Target, a CAP domain-containing protein from Rhodobacterales: MRQLLHWIAATLFLASPVAANPAAIEALNAYRSAKGRAPVAYSRQLEAAALRHARDMARNSFVSHRGSDGSFISHRARAQGYRFCYLAENLAQGQADLDAVMSDWAGSAEHRKNMLSRKATEFALVRVDGNYWVMMLGRPGCR

Starting antibody Fv: VH: QVQLVQSGAEVKKPGASVKVSCKAFGYTSIFYYIHWVRQAPGQGLEWVGWIYGLDGDTNYAQKFQGRVTMTRDTSISTAYMELSRLRSDDTAVYYCARYSVQGQSFDIWGQGTMVTVSS VL: DIQMTQSPSSVSASVGDRVTIACRASESVGTILNWYQQRPGKAPQLLIYAASSLQSGVPSRFSGSGSGTDFTLTINSLQPEDFATYYCQQSRSEPLTFGGGTKLEIK

Computed backbone of the complex, before any changes:
């Protein structure tokens, strides 16, 4: 009759506060400062979108802006409630640490352009098992 | 652990040059500024300038312009400061320090390198 | 150039005392003001950044306050290991400049 409520009562685990990745914030904003760009703030919504895609790539052993479900960056950001004016995404696989992935992206014209975008005001960066890396940059405040 | 390790003490004659090294451990060094700060015996701290790890861009305090050169070798995570035409008043401990852009502060310091300039 | 003036230049105090060190900038630095501790024969270590933010690992007996041109470092319940020289430093504009230091001596 009403006994099912004991079994469905979710223990709300507050996720441990995921400190914004302090090393990634410092590294990107130092680079942006050196190139005359405004700093970007860390976005938890972009982080969640980036994590979804990094995990998808790791689980299904691929590197592509198209998710295994057919999604692109815009769908993944909207799924987190991110209403963007601008989005960009850098992907990588295999780099062992933050130094390696940031250096490789800075050395690639397409990836460097995203890191130094004048349109971005926010970003996130994630790494999952298998050394899959996703950086998302964005500007919120549009539909 | 994050740290900066500097080269050993130097004794120089006036008119010579000195090159101090600063090796970074435990963090992504190419995306950080390294600043150099000196301290004459019994005195306060004086800013010399900075170098950016990725592209080697520099900026020097006007006092040192023309006598200081900062370089780096990204393959070994090492920054260098060379000071030329040394004078006795260049006698100081020279520190490298990592600059945090978020905190706008020197959050990691090397142990210092004593440079003694004497006849 | 922004000149940083510290006072007092030295202070003598006992374990358990409250010590206050002042720092004045010749023009506004907003909150872009840092405090460092330098123990004899050692490199400086960051205590406070952004006028009042405590660096990770720094004991809570240290605190900073102020904005604009007038800043204060406070040490509550002074400990023997606090014997050192303290420097303020601004990062508002280049050249980056330090105060002259305040030497804290323990009685």
């Amino acid at each position: 009759m009403r006994q099912l409520l004991h079994w469905i009562a979710a223990t709300l685990f507050l996720a441990s506060p995921v400190a914004a990745n302090p090393a990634a914030i410092e590294a990107l904003n130092a680079y942006r400062s050196a190139k005359g760009r405004a700093p970007v703030a860390y976005s938890r919504q972009l982080e969640a979108a980036a994590l979804r895609h990094a995990r998808d790539m790791a689980r299904n052993s691929f590197v592509s802006h198209r998710g295994s479900d057919g999604s692109f960056i815009s769908h993944r950001a909207r799924a987190q409630g991110y209403r963007f004016c601008y989005l960009a995404e850098n992907l990588a696989q295999g780099q062992a640490d933050l130094d390696a992935v940031m250096s490789d992206w800075a050395g690639s014209a397409e990836h460097r352009k995203n890191m130094l975008s004048r349109k971005a005001t926010e970003f996130a960066l994630v790494r999952v098992d298998g050394n899959y890396w996703v950086m998302m940059l964005g500007r919120p405040g549009c539909r | 652990q994050v740290q900066l390790v500097q080269s050993g003490a130097e004794v120089k004659k006036p008119g010579a040059s000195v090159k101090v090294s600063c090796k970074a451990f435990g963090y992504t060094s190419i995306f950080y500024y390294i600043h150099w700060v000196r301290q004459a015996p019994g005195q306060g701290l004086e800013w010399v300038g900075w170098i950016y790890g990725l592209d080697g861009d520099t900026n020097y305090a006007q006092k040192f312009q023309g006598r200081v050169t900062m370089t780096r070798d990204t393959s070994i995570s090492t920054a260098y400061m060379e000071l030329s035409r040394l004078r006795s008043d260049d006698t100081a401990v020279y520190y490298c320090a990592r600059y945090s852009v978020q905190g706008q502060s020197f959050d990691i310091w090397g142990q210092g390198t004593m440079v003694t300039v004497s006849s | 150039d922004i000149q940083m003036t510290q006072s007092p230049s030295s202070v003598s105090a006992s374990v358990g005392d409250r010590v206050t060190i002042a720092c004045r900038a010749s023009e506004s630095v907003g909150t872009i003001l840092n405090w460092y501790q330098q123990r004899p024969g050692k490199a400086p270590q960051l205590l406070i950044y952004a006028a009042s933010s405590l660096q990770s690992g720094v004991p809570s007996r240290f605190s900073g306050s102020g904005s604009g041109t007038d800043f204060t470092l406070t040490i509550n319940s002074l400990q023997p290991e606090d014997f050192a020289t303290y420097y303020c430093q601004q990062s508002r504009s280049e050249p980056l400049t330090f105060g002259g230091g305040t030497k804290l001596e323990i009685k």

The site spans two helical stretches of the target, one from Ala23 to Lys35 and the other from Leu98 to Ala106. The starting Fv meets it with the three heavy-chain CDR loops. Numbering is sequential along each chain and follows no antibody scheme. All structures and binding effects here are computed, not measured. Each mutant is compared with the parent, the best design up to that point.

Heavy Y33F, in CDR-H1, is evaluated for its predicted effect on binding, and the call is strongly favorable. Tyr33 hydrogen-bonds to the backbone of target Ala34, whereas Phe33 lies against target Ala30 and Ala34. Hydrogen bonds also appear from heavy Ser29 and the heavy Ile30 backbone to target Asp99, and from heavy Gln102 to target Asn29, while heavy Thr28 leaves Asp99. A ring without the hydroxyl probably suits this alanine surface better. The mutant becomes the parent.

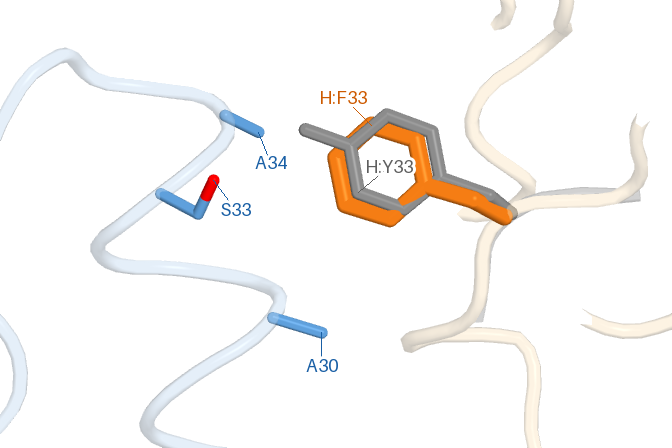
Heavy Y33F, with the old side chain in gray, the new one in orange, and target Ala30, Ser33 and Ala34 in blue. The close-ups each come from a single predicted structure, whose polar contacts are dashed; some don't hold up in repeat predictions, and the text doesn't count them.

Predicted affinity class for heavy S100Y, in CDR-H3: severely compromised. Ser100 hydrogen-bonds to target Glu26, while Tyr100 only rests against it, and heavy Phe31 loses touch with target Asp99. The short serine seems to hold its hydroxyl at a distance that the much longer tyrosine cannot match. Ser100 stays.

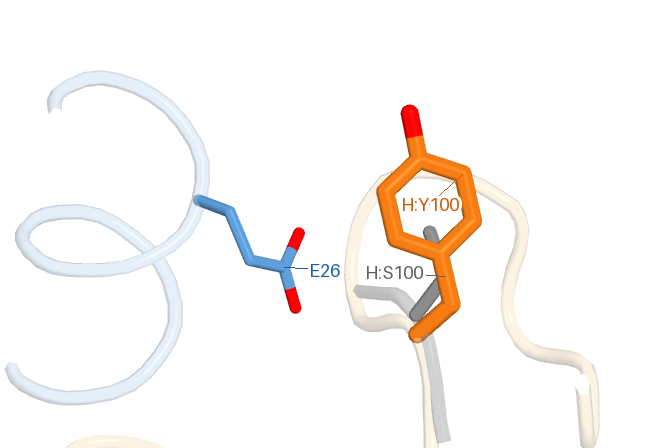
Heavy S100Y beside target Glu26.

Against the parent, heavy V101Y is predicted to leave the Fv a far poorer binder. In CDR-H3, Val101 sits on target Glu26, Asn29 and Ala30. Tyr101 keeps the backbone hydrogen bond to Glu26 but trades its packing there for target Ser33, and heavy Phe31 again loses target Asp99. The ring may be too large for the spot that valine fills.

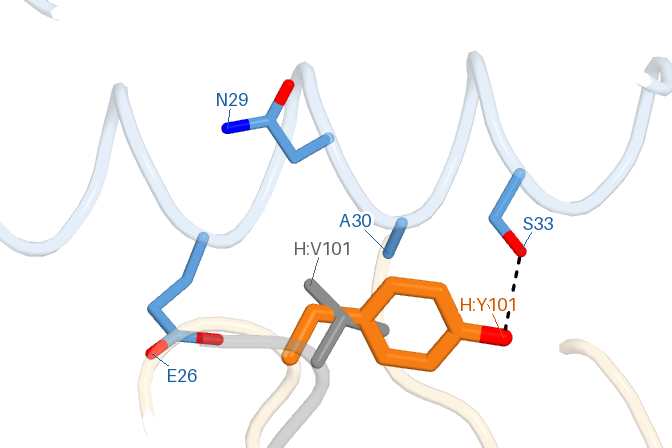
Heavy V101Y with target Glu26, Asn29, Ala30 and Ser33.

Our calculations indicate that heavy D55E, in CDR-H2, is about neutral toward complex formation. Both carboxylates form a salt bridge with target Lys35, whose flexible side chain presumably accommodates the extra methylene. The parent keeps Asp55.

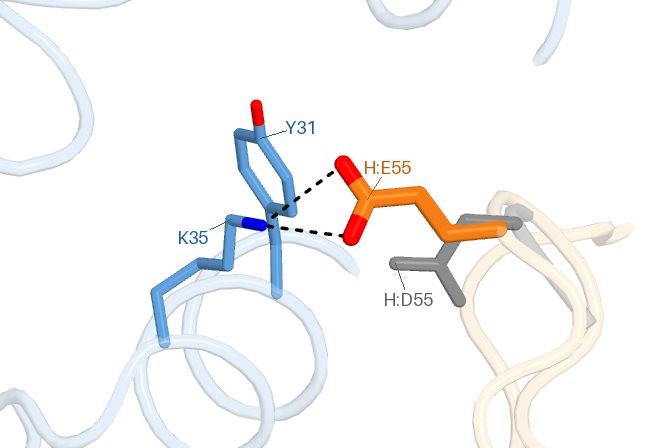
Heavy D55E with target Tyr31 and Lys35.

For heavy F31W, in CDR-H1, the computed call on binding is neutral. Phe31 bridges both helices, touching target Ala27, Tyr31, Asp99, Met102 and Ser103. Trp31 covers much the same surface and hydrogen-bonds to Asp99. Heavy Thr28 regains contact with that aspartate, but heavy Ser29 and Ile30 lose their hydrogen bonds to it. The gains and losses appear to cancel, and Phe31 stays.

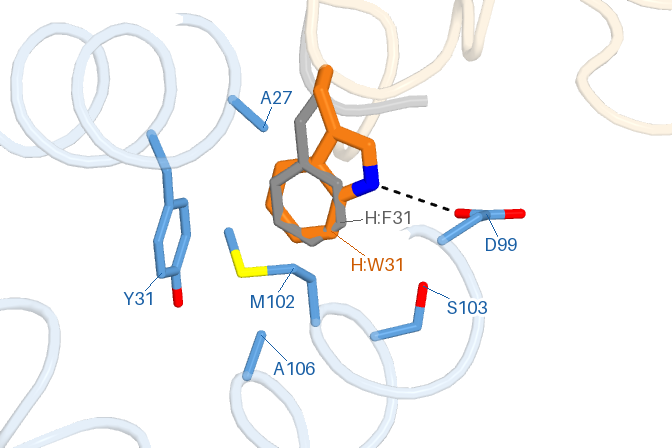
Heavy F31W among target Ala27, Tyr31, Asp99, Met102 and Ser103.

Modelled affinity class for heavy Y52L, in CDR-H2: compromised. Tyr52 covers target Ala30, Tyr31 and Ala34 and hydrogen-bonds to the backbone of that Tyr31. Leu52 gives up both the bond and the Ala34 contact, probably because it is shorter and has no hydroxyl. CDR-H1 contacts also rearrange, with packing replacing the hydrogen bonds to target Asp99 and heavy Phe31 exchanging target Tyr31 for Leu98. The mutation is dropped.

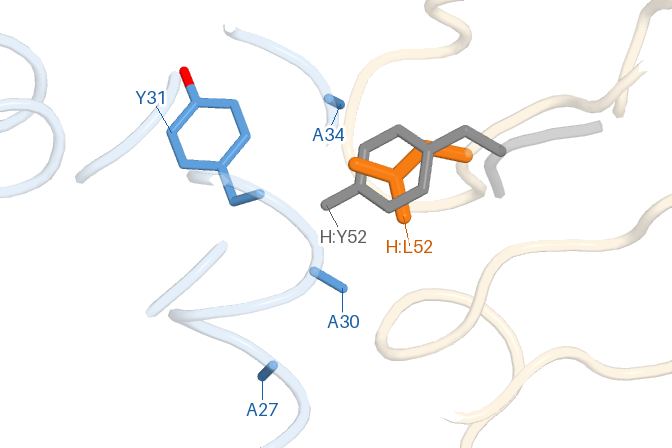
Heavy Y52L with target Ala27, Ala30, Tyr31 and Ala34.

Relative to the parent, heavy L54I, also in CDR-H2, is expected to give a much poorer binder. Leu54 presses against target Tyr31, but Ile54 only grazes target Tyr31 and Ser103, and heavy Phe31 parts from target Asp99. The two side chains are isomers, so shape is the likely cause: isoleucine branches next to the backbone and puts less bulk at its tip.

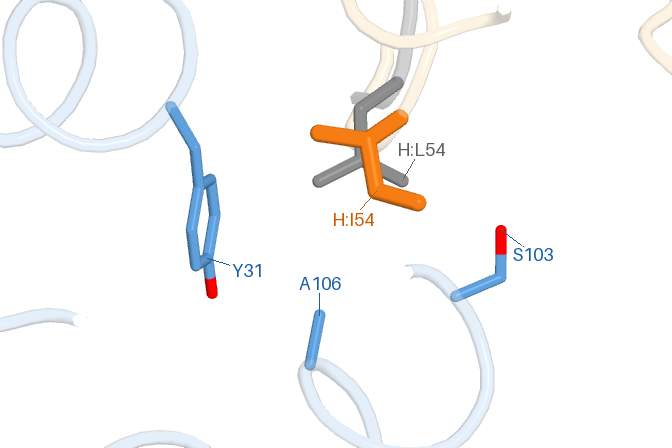
Heavy L54I with target Tyr31, Ser103 and Ala106.

The calculations indicate that heavy L54V disfavors complex formation. Valine, which also branches at the beta carbon, hardly reaches the target Tyr31 that leucine leans on. The pose shifts, and the heavy Ile30 backbone loses its hydrogen bond to target Asp99. This again suggests a need for reach, though the contacts do not explain why valine costs less than isoleucine. Neither is kept.

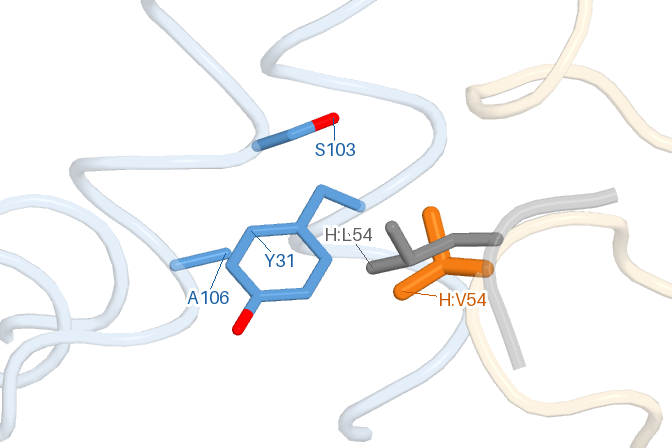
Heavy L54V with target Tyr31, Ser103 and Ala106.

Heavy Q102R, in CDR-H3, is assessed for its modelled effect on binding, and the call is unfavorable. Gln102 lies along target Ile25 and Glu26 and hydrogen-bonds to target Asn29. Arg102 retains only the bond from its own backbone to Glu26. No salt bridge forms despite the nearby acid, so the charge apparently offers nothing to replace the fit of the amide. Gln102 stays.

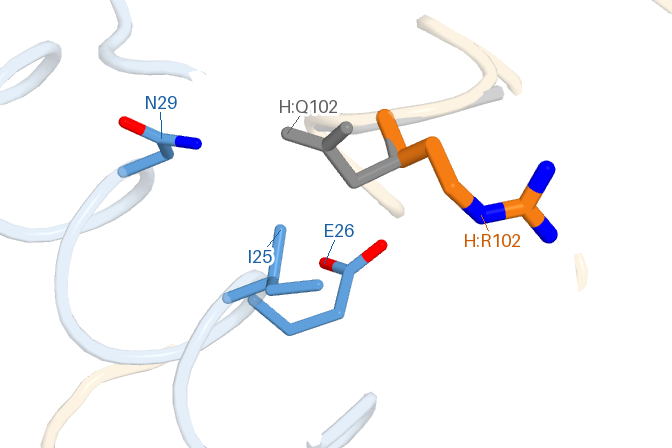
Heavy Q102R with target Ile25, Glu26 and Asn29.

Predicted affinity class for heavy V101A: severely compromised. The mutant cannot be placed reliably on the target, so there are no new contacts to read. Alanine lacks the methyl groups that valine offers to target Glu26, Asn29 and Ala30. Taken with V101Y, this suggests that the position needs a side chain of intermediate size, and Val101 is retained.

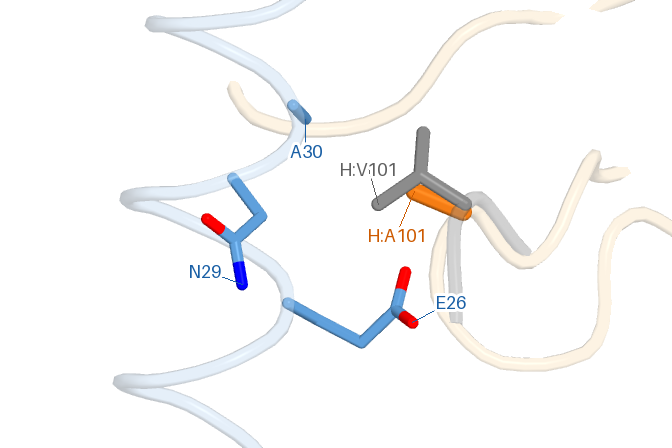
Heavy V101A laid onto the parent's pose, with target Glu26, Asn29 and Ala30.

Against the parent, heavy Y52V is predicted to make a far poorer binder. Its pose is also too uncertain to interpret. Valine is shorter still than leucine and likewise has no hydroxyl, so it plausibly preserves even less of the tyrosine's hold on target Ala30, Tyr31 and Ala34. Tyr52 stays.

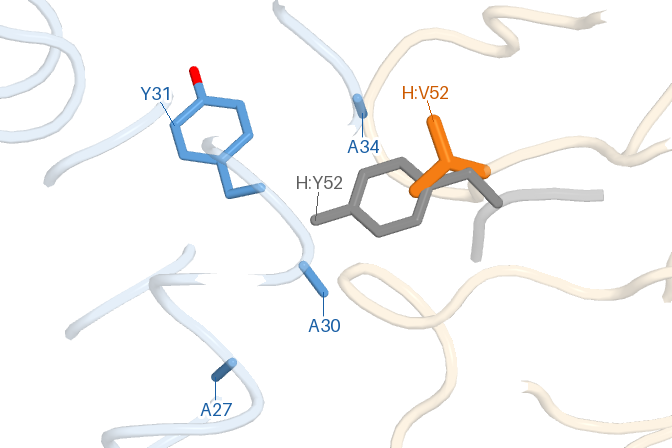
Heavy Y52V with target Ala27, Ala30, Tyr31 and Ala34.

Our calculations indicate that heavy L54F favors complex formation. Where Leu54 meets only target Tyr31, Phe54 extends to Ser103 and Ala106 on the second helix as well. The heavy Gln102 backbone loses its hydrogen bond to target Glu26 in this model, but the broader packing seems to outweigh that. The ring appears to supply the reach that isoleucine and valine lack. This mutant, carrying Y33F and L54F, becomes the parent.

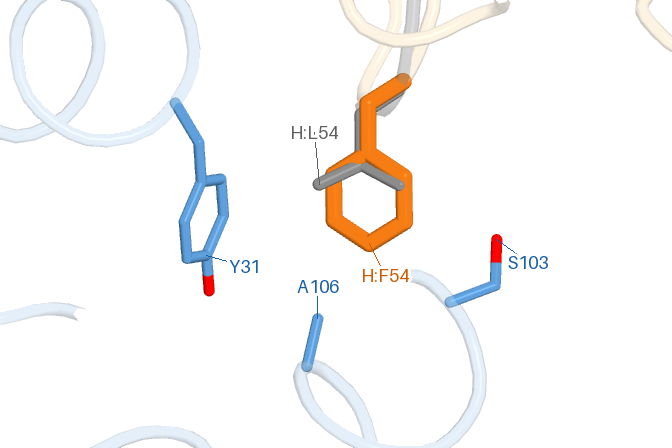
Heavy L54F with target Tyr31, Ser103 and Ala106.

For heavy Y32R, in CDR-H1, the predicted effect on binding is favorable. Tyr32 rests against target Glu26. Arg32 keeps that contact and adds a salt bridge, with a shift in pose. Unlike arginine at heavy position 102, this one pairs with the carboxylate, which likely accounts for the gain. The mutation joins the parent.

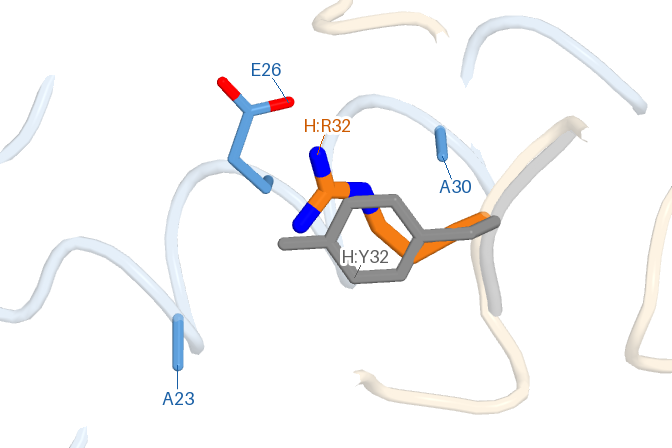
Heavy Y32R with target Ala23, Glu26 and Ala30.

Computed affinity class for heavy F31Q: severely compromised. Gln31 touches target Asp99 and hydrogen-bonds to target Ser103, but the ring's contacts with target Ala27, Tyr31 and Met102 are gone. The pose moves, and heavy Ile30 comes away from Asp99. Heavy Arg32 shifts its packing from target Glu26 to Ala27 and gains a salt bridge to Asp99. Since tryptophan is tolerated here in an earlier parent, the likely requirement is a large, mostly nonpolar ring, which new polar bonds do not replace. Phe31 stays.

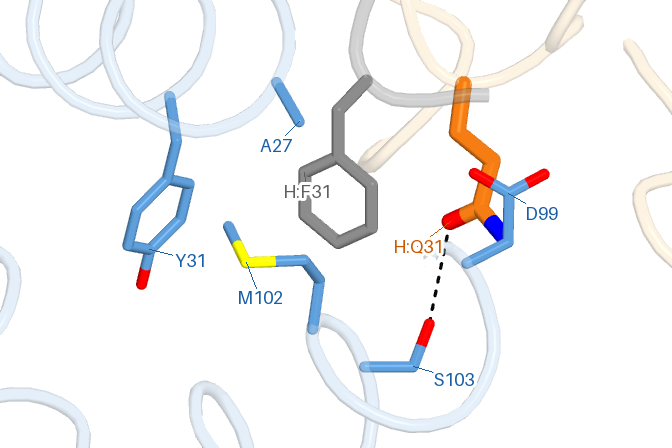
Heavy F31Q among target Ala27, Tyr31, Asp99, Met102 and Ser103.

The top-ranked variant carries heavy Y32R, Y33F and L54F, with the light chain unchanged. Its interface is modelled with confidence, and it is predicted to bind far better than the starting Fv.

Final sequence: VH: QVQLVQSGAEVKKPGASVKVSCKAFGYTSIFRFIHWVRQAPGQGLEWVGWIYGFDGDTNYAQKFQGRVTMTRDTSISTAYMELSRLRSDDTAVYYCARYSVQGQSFDIWGQGTMVTVSS VL: DIQMTQSPSSVSASVGDRVTIACRASESVGTILNWYQQRPGKAPQLLIYAASSLQSGVPSRFSGSGSGTDFTLTINSLQPEDFATYYCQQSRSEPLTFGGGTKLEIK

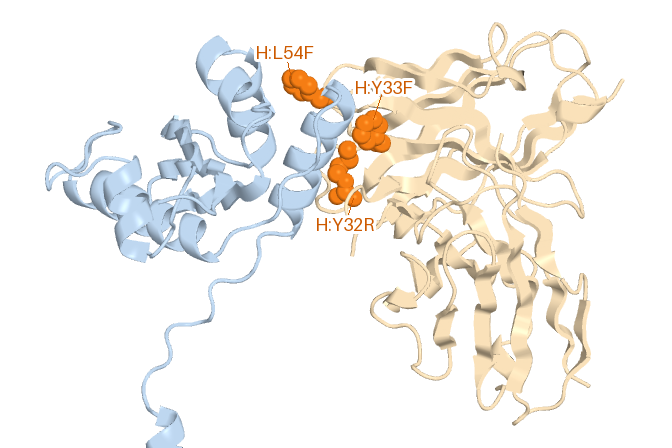
The whole final complex, with the target in pale blue, the Fv in pale orange, and the side chains from heavy Y32R, Y33F and L54F as orange spheres.

Against this target, the predictions favor aromatic rings laid across the two helices. Heavy Phe31 and Phe54 each touch both helices, and tryptophan serves about equally at 31. Heavy Phe33 covers target Ala30 and Ala34, while heavy Tyr52 adds packing and a hydrogen bond to the target backbone.

Around these rings, the models favor well-placed polar partners. Target Glu26 takes a salt bridge from heavy Arg32 and hydrogen bonds from heavy Ser100 and the CDR-H3 backbone. Target Lys35 pairs with either acid at heavy 55, and target Asp99 bonds to heavy Ser29 and the heavy Ile30 backbone. A compact valine at heavy 101 and glutamine at heavy 102 suit the first helix.

The heavy-chain choices that the predictions disfavor are glutamine at 31, the extra hydroxyl at 33, leucine or valine at 52, beta-branched side chains at 54, tyrosine at 100 or 101, alanine at 101, and arginine at 102.